The target is a DUF5333 domain-containing protein from Alphaproteobacteria.

Target sequence: MKPQLIKSLAIGLAAFAVMGASHTNPVLPPAAPTSTTTDSTLVKPGIKDNAEIFSRLLTVAIGSEIRDNCDTISARKFTVMFYVLGVMNYARKQGFSMDDMDAYRNTKSEQKRLSAATYAYLDKNGVNRDDPASYCPLGRTEIKNKSQIGKLLKSR

Starting minibinder sequence: NKKKKKFFKYLAKIMKSMSDEEQEKLADWMLDFAAAIFDDDDFMFIIKNFKKRAKKILKLLKKLKKKN

Predicted structure:
């Protein structure tokens, strides 16, 4: 059973609960059809459009799923906290306010996008989400390869 | 405990340029991440004391600036 603490977070928890990281990504509405505006809006990229922030959050999300399911892998606590604090600092240096970051973590569509990407990665890498033990080979491979995900994890 | 010390030193550096309101939001962000990632009473205790430690560090930094 997943730890109760996971479900208390507004950001990852809705997206990363057993079903909250649910496989709903394929049915994301085609955003498009509200007519492509001919009114070129010179909209600056928002925090959701920053691929580096998304990639870093995805790394944490995948690591969290591996840790939650594989009993022989744990998270490197302060390494993870350094990494997360670094994401926050990066976002601030990109000009995003704490209000921007707070709104982002509370945005349901972004939570679903992160969840979908998380489970796509797990599925692609041979994880059977009904079988927690299937998370362990992926976790060990990430650690062995010293990937960004693996750097957050350690074998017990 | 070298990693713990390094973490709070980095945290203080980042918070130095933040308003009190921004600091509270950062602390909430970090607490939420810690709760999502860890089910570990020791670590949650550290993170729940986050705001107090951050405020203490900032108070010391304010005193140094005032002396300036």
């Amino acid at each position: 059973m997943k730890p109760q603490l996971i479900k208390s977070l507004a950001i990852g928890l809705a997206a990363f609960a057993v079903m909250g990281a649910s496989h709903t990504n394929p049915v994301l509405p085609p955003a498009a059809p509200t007519s492509t505006t001919t009114d070129s809006t010179l909209v600056k990229p928002g925090i959701k459009d920053n691929a580096e922030i998304f990639s870093r959050l995805l790394t944490v999300a995948i690591g969290s799923e591996i840790r939650d399911n594989c009993d022989t892998i744990s998270a490197r606590k302060f390494t993870v906290m350094f990494y997360v604090l670094g994401v926050m600092n990066y976002a601030r240096k990109q000009g995003f306010s704490m209000d921007d970051m707070d709104a982002y973590r509370n945005t349901k569509s972004e939570q679903k996008r992160l969840s979908a990407a998380t489970y796509a990665y797990l599925d692609k890498n041979g994880v059977n989400r009904d079988d927690p033990a299937s998370y362990c080979p992926l976790g060990r491979t990430e650690i062995k390869n010293k990937s960004q995900i693996g750097k957050l994890l350690k074998s017990r | 405990n070298k990693k713990k010390k390094k973490f709070f030193k980095y945290l203080a550096k980042i918070m130095k340029s933040m308003s009190d309101e921004e600091q509270e939001k950062l602390a909430d962000w970090m607490l939420d991440f810690a709760a999502a990632i860890f089910d570990d009473d020791d670590f949650m205790f550290i993170i729940k004391n986050f705001k107090k430690r951050a405020k203490k560090i900032l108070k010391l930094l304010k005193k140094l600036k005032k002396k300036n």

Every structure and outcome described here comes from computation, with no laboratory measurement behind it.

The first variant is D39N, in a binder loop where Asp39 only grazes the target's Arg67. It scores about level with the starting design, which remains the running best. Asn39 makes no lasting target contact, so the negative charge here seems to contribute little.

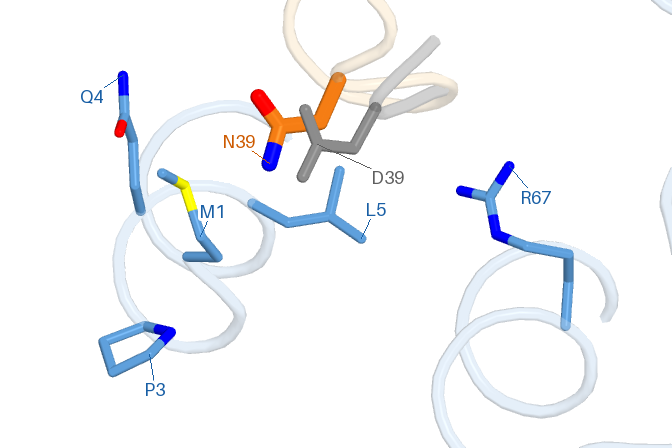
D39N near the target's Arg67, with the old side chain in gray, the new one in orange and target residues in blue. Only one of the repeated predictions is pictured each time, with dashes for its possible hydrogen bonds; the text goes by what most predictions agree on, which may be fewer bonds.

L26Q+M30F+A34S+F38V changes the binder's second helix and the loop after it. On the target, Leu26 contacts Leu85, Met88 and Met98; Met30 contacts Met81, Val84 and Leu85; Ala34 meets Met81; and Phe38 lies against Ala75, Lys77, Val80 and Met81. The combination is computed to be unfavorable, and no reliable pose emerges. Adding polar groups and reshaping side chains probably spoils a hydrophobic face, though no single substitution can be blamed.

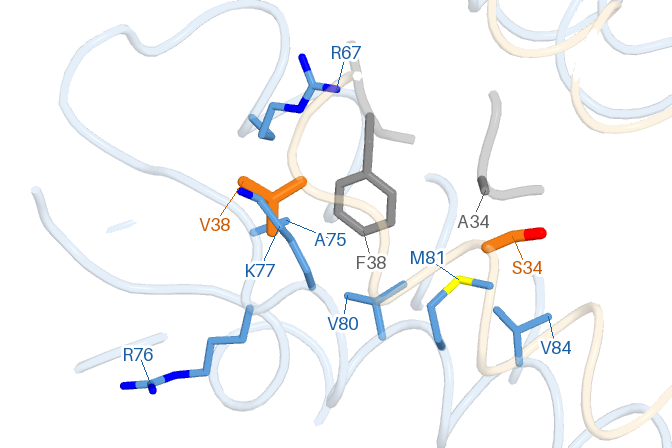
F38V and A34S, laid onto the earlier design's pose, near the target's Lys77, Val80, Met81 and Val84.

A36L enlarges a second-helix residue that rests on the target's Leu9. The calculation shows no real preference. Leu36 touches the target's Ala10 and forms a backbone hydrogen bond with Ser64, while binder Phe38 and Phe43 lose some packing. Gains and losses may cancel, and Ala36 stays.

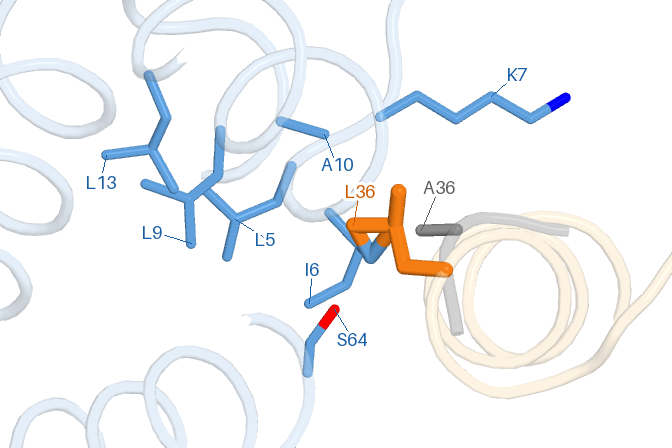
A36L beside the target's Leu9, Ala10 and Ser64.

In the binder's first helix, K3M replaces a lysine that leans on the target's Phe78. This substitution is predicted to stabilize the complex and becomes the running best. Met3 keeps that contact and also reaches the target's Thr79 and Phe82. A flexible, uncharged side chain likely suits this aromatic patch because it can nestle between the rings without burying a charge.

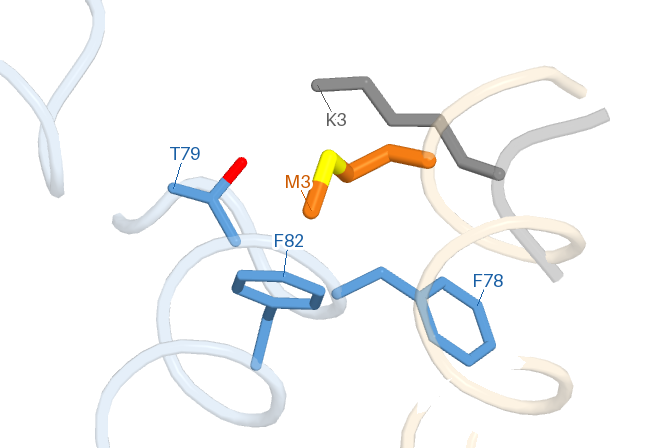
K3M with the target's Phe78, Thr79 and Phe82.

F7M+F38W alters the binder's first-helix Phe7, which covers the target's Phe78, Met81 and Leu85, and its loop residue Phe38, which meets the target's Lys77, Val80 and Met81. The variant scores far below the running best, and its placement on the target is uncertain. Methionine lacks the flat ring and tryptophan needs more room, so either or both could upset the fit.

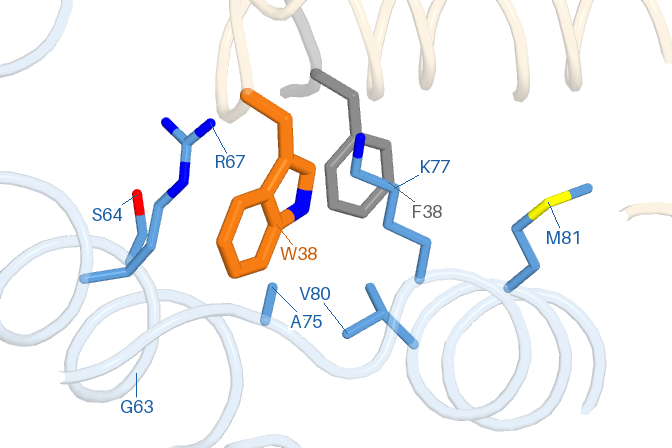
F38W among the target's Arg67, Ala75, Lys77, Val80 and Met81.

F8N swaps a first-helix ring that only brushes the target's Phe78 for a small polar group. It is disfavored by the calculation. Asn8 has no steady partner on the target, the binder shifts, and the salt bridge from its Asp40 to the target's Lys77 disappears. Phe8 may support the binder's own helix packing more than its light contact suggests.

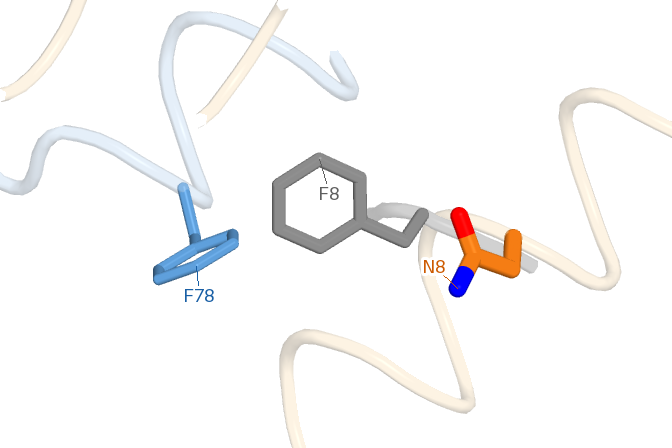
F8N next to the target's Phe78.

The binder's Met30 lies against the target's Met81, Val84 and Leu85, and M30N makes it shorter and polar. This is expected to reduce affinity sharply, and no trustworthy pose is found. The likely cost is placing an amide on a nonpolar surface that offers it few hydrogen-bond partners.

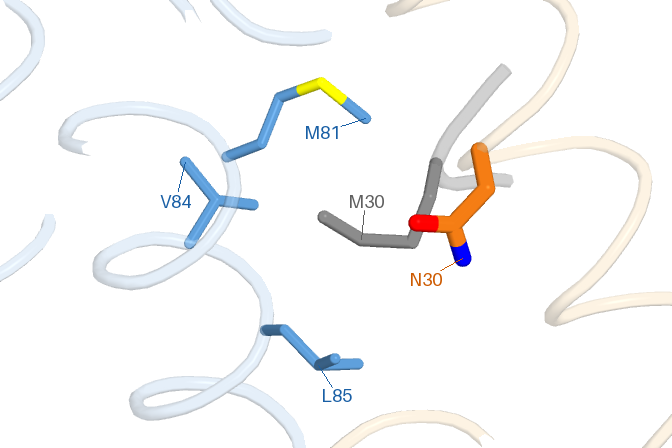
M30N facing the target's Met81, Val84 and Leu85.

E22D+F43E pairs a change at the binder's second-helix Glu22, which has no stable target contact, with one at its third-helix Phe43, which touches the target's Phe78. The pair is computed to be favorable and is carried forward. Asp22 now rests against the target's Met98, and Glu43 forms a salt bridge with the target's Lys77. Charge pairing at the edge of a hydrophobic patch is a plausible benefit, but the two effects cannot be separated.

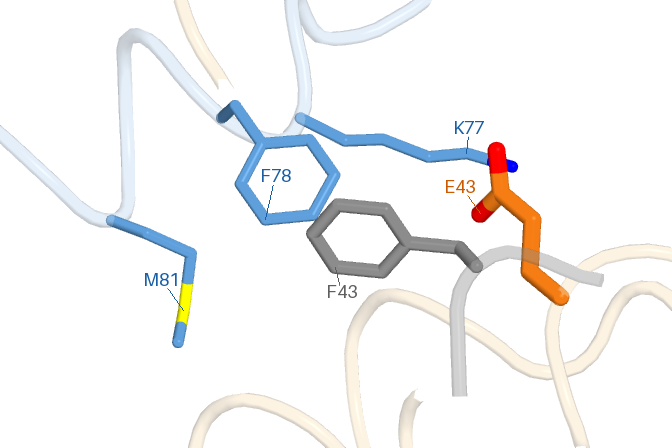
F43E near the target's Lys77, Phe78 and Met81.

I14V+A34F trims the binder's Ile14, which contacts the target's Leu85 and Asn89, and enlarges its Ala34, which contacts the target's Met81. The result is computed to be neutral, leaving the running best in place. Val14 keeps Asn89 but loses Leu85, whereas Phe34 adds the target's Val84. Packing appears to be redistributed with no net gain.

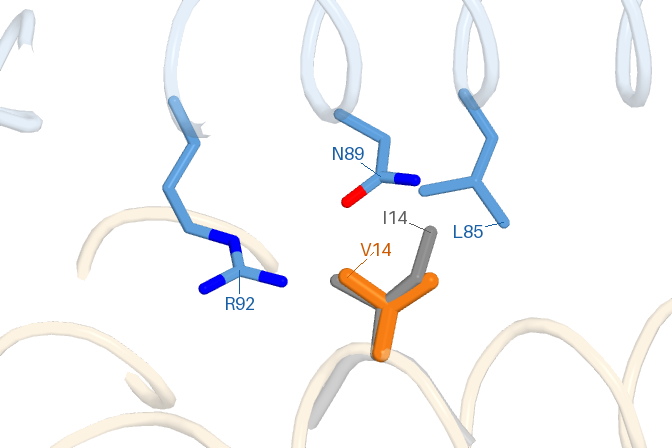
I14V beside the target's Leu85, Asn89 and Arg92.

K6D reverses the charge of a first-helix residue lying against the target's Phe82. It scores much like the running best and is not retained. Asp6 touches the same ring, which suggests that the sign of the charge matters little here.

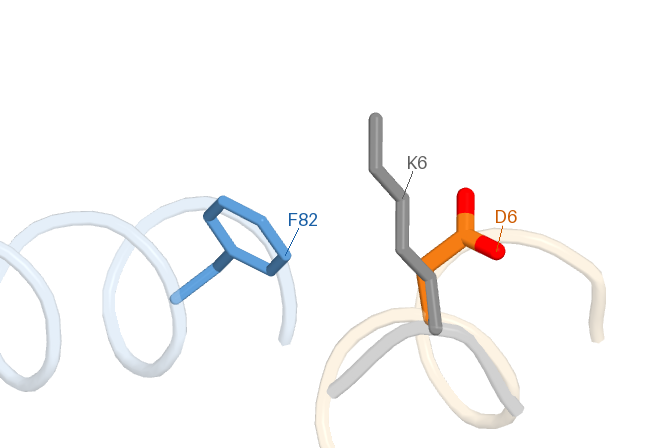
K6D alongside the target's Phe82.

I14V+F33L+A36Y+L60K spans all three binder helices. Ile14 contacts the target's Leu85 and Asn89, and Phe33 its Leu13, Val60, Val80, Met81 and Val84. Ala36 skims the target's Leu9, while Leu60 has no persistent target contact. The variant scores above the running best and replaces it. Val14 keeps both partners, Leu33 confines itself to Met81 and Val84, Tyr36 reaches the target's Lys7, and Lys60 stays off the interface. A smaller residue at 33 may complement a larger one at 36, but the credit belongs to the set.

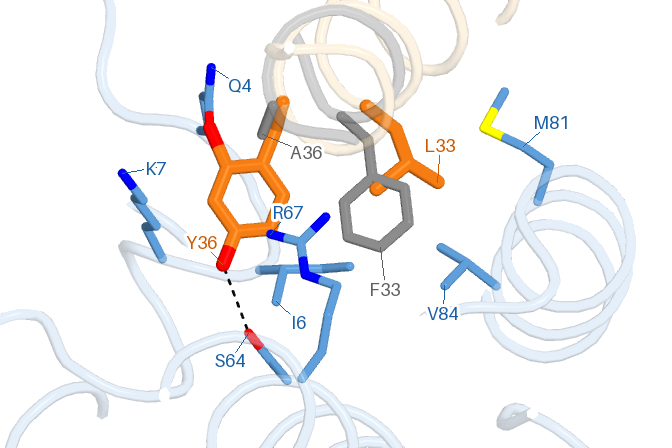
F33L and A36Y with the target's Lys7, Ser64, Met81 and Val84.

M18W+D22I adds hydrophobic bulk where the binder turns into its second helix. Met18 touches the target's Arg92 and Met98, and Asp22 also touches Met98. The pair is predicted to destabilize the complex greatly. Those contacts persist and Trp18 adds the target's Met101, so the contacts do not readily explain the loss. Tryptophan might crowd the turn, or the aspartate might have helped stabilize the start of the helix.

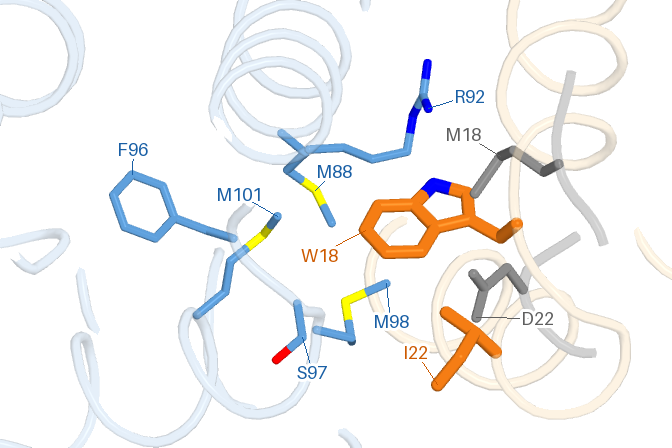
M18W and D22I near the target's Arg92, Met98 and Met101.

L11V shortens a first-helix side chain that sits on the target's Leu85. The calculation strongly disfavors it. Val11 still reaches Leu85, although binder Met30 loses the target's Met81, a modest change for so large an effect. Valine branches close to the backbone and suits helices less well than leucine, so it may loosen the binder's core.

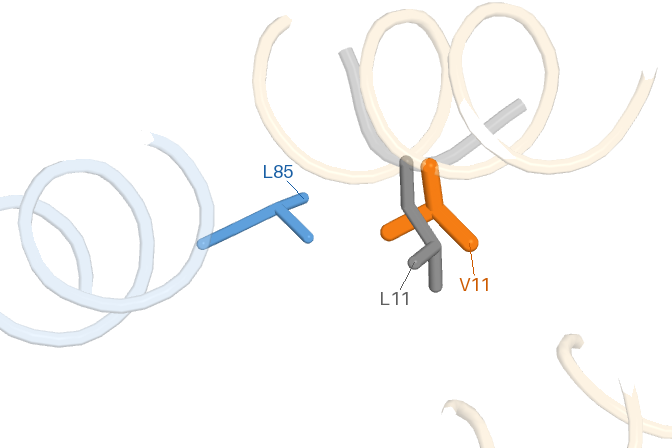
L11V against the target's Leu85.

W29A removes a large second-helix ring that spreads across the target's Met88, Met98, Met101, Asp102 and Arg105. The variant scores roughly level with the running best, which keeps Trp29. Ala29 makes only glancing contact with the target's Ala14 and Met88. A broad footprint in a model, it seems, need not make a side chain essential.

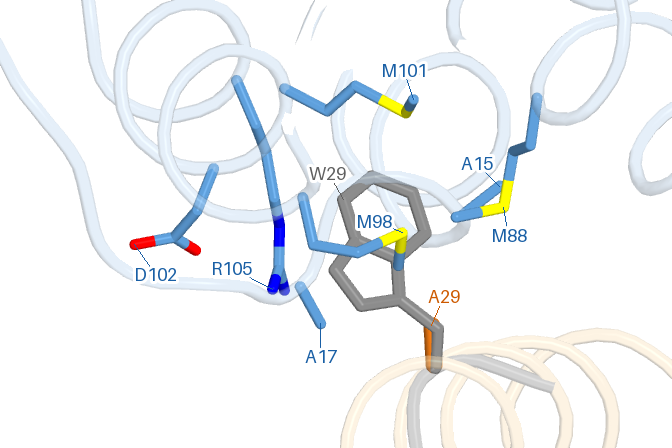
W29A with the target's Met88, Met98, Met101, Asp102 and Arg105.

W29G takes the same tryptophan, with the same target partners, down to glycine. This is computed to be unfavorable. Gly29 holds no consistent contact, and the binder moves on the target. Since alanine is tolerated, the likelier cause is glycine's flexibility weakening the helix, rather than the missing ring.

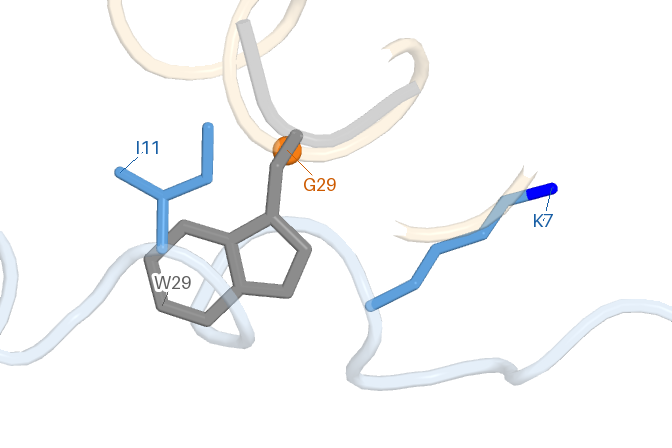
W29G, with the old binder laid onto the new pose, near the target's Lys7 and Ile11.

Y36W exchanges aromatics where the binder's Tyr36 meets the target's Lys7. Predicted affinity is essentially unchanged, and tyrosine stays. Trp36 lies against the target's Leu9 and Ser64 instead. Partners vary with each residue tried here, suggesting an accommodating site with no single required fit.

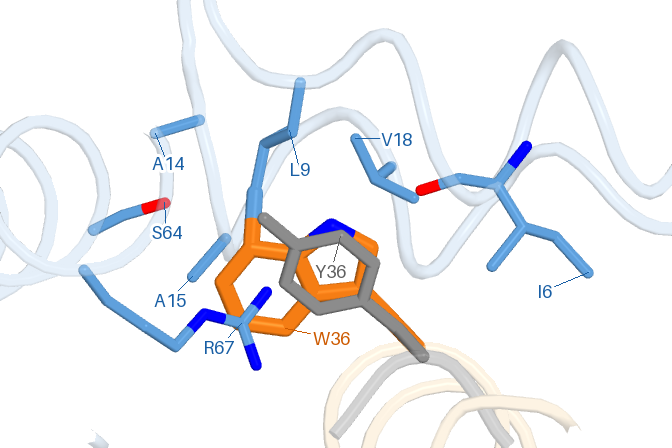
Y36W among the target's Ile6, Leu9, Ser64 and Arg67.

L33N puts an amide of similar size in place of the binder leucine that contacts the target's Met81 and Val84. It scores below the running best. Asn33 retains only Val84, and the pose changes. Both phenylalanine and leucine have served here, so nonpolar character probably matters more than exact shape.

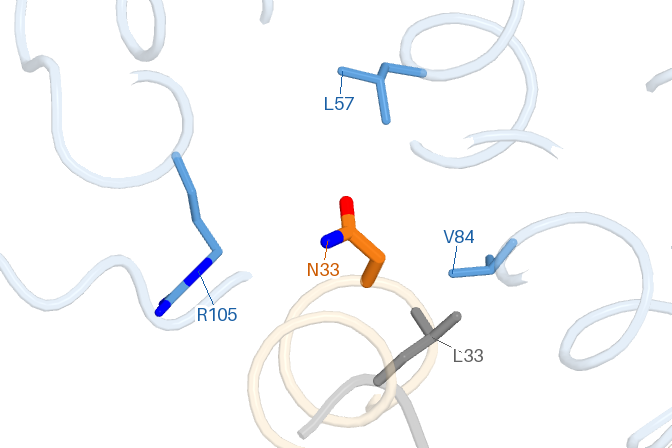
L33N, with the old binder laid onto the new pose, near the target's Leu57, Val84 and Arg105.

F38V, this time alone, shrinks the binder's loop residue that now lies against the target's Lys77 and Phe78. It is expected to reduce affinity greatly. Val38 keeps only Lys77, the binder repositions, and distant contacts lapse, including that of its Val14 with the target's Leu85. The ring likely anchors this end of the interface, which may also help explain the earlier combination containing F38V.

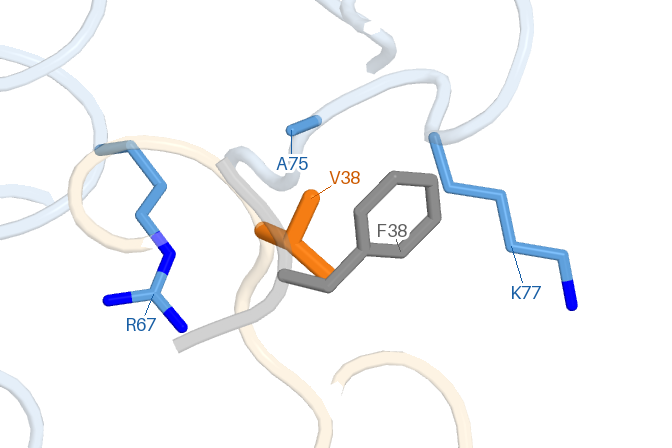
F38V, with the old binder laid onto the new pose, near the target's Arg67, Ala75 and Lys77.

I37L moves a side-chain branch at the end of the binder's second helix. Ile37 contacts the target's Lys77, Val80 and Met81, and its backbone hydrogen-bonds to the target's Arg67. The substitution is favored by the calculation and becomes the running best. Leu37 preserves all of these and adds a backbone hydrogen bond with Lys77. Shifting the branch away from the backbone may let the helix end settle more closely.

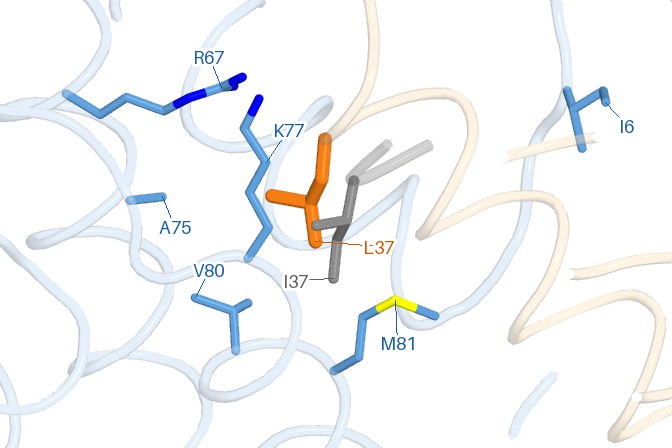
I37L with the target's Arg67, Lys77, Val80 and Met81.

The best design overall carries K3M+I14V+E22D+F33L+A36Y+L37 in place of Ile37, together with F43E+L60K. It scores far above the starting design, and its interface is predicted with confidence.

Final sequence: NKMKKKFFKYLAKVMKSMSDEDQEKLADWMLDLAAYLFDDDDEMFIIKNFKKRAKKILKKLKKLKKKN

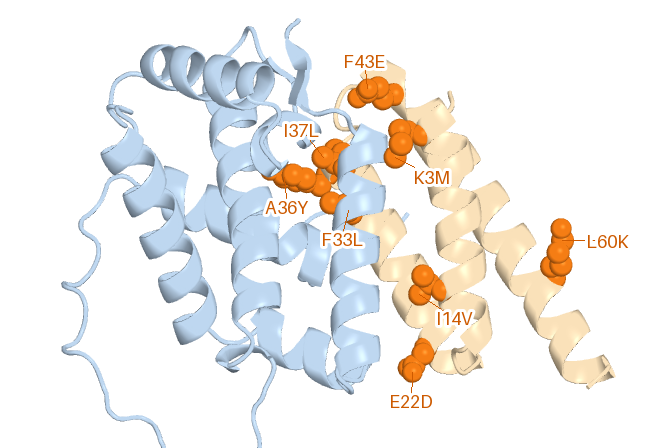
The final complex, with the target in pale blue, the binder in pale orange and side chains that differ from the start as orange spheres.

The predictions favor a binder that covers the target's hydrophobic helical face, formed by Phe78, Met81, Phe82, Val84, Leu85 and Met88, with well-fitted nonpolar side chains. On the binder, the clearest preferences are methionine over lysine at 3, leucine over valine at 11, leucine over isoleucine at 37 and phenylalanine over valine at 38. Positions 30 and 33 favor hydrophobic residues, and Phe8 is worth keeping despite its light contact. Phe7 and Leu26 also sit on this face, though neither is tested alone.

Polar partners lie around the rim in the model: binder Glu43 pairs with the target's Lys77, Lys25 with its Asp99 and Ser17 with its Arg92, while the backbone of binder residue 37 engages the target's Arg67 and Lys77. Binder positions 6, 29, 36 and 39 allow some latitude. The calculations argue against asparagine at 8, 30 or 33, glycine within the second helix at 29, valine at 11 or 38, and hydrophobic bulk added at 18 and 22 together.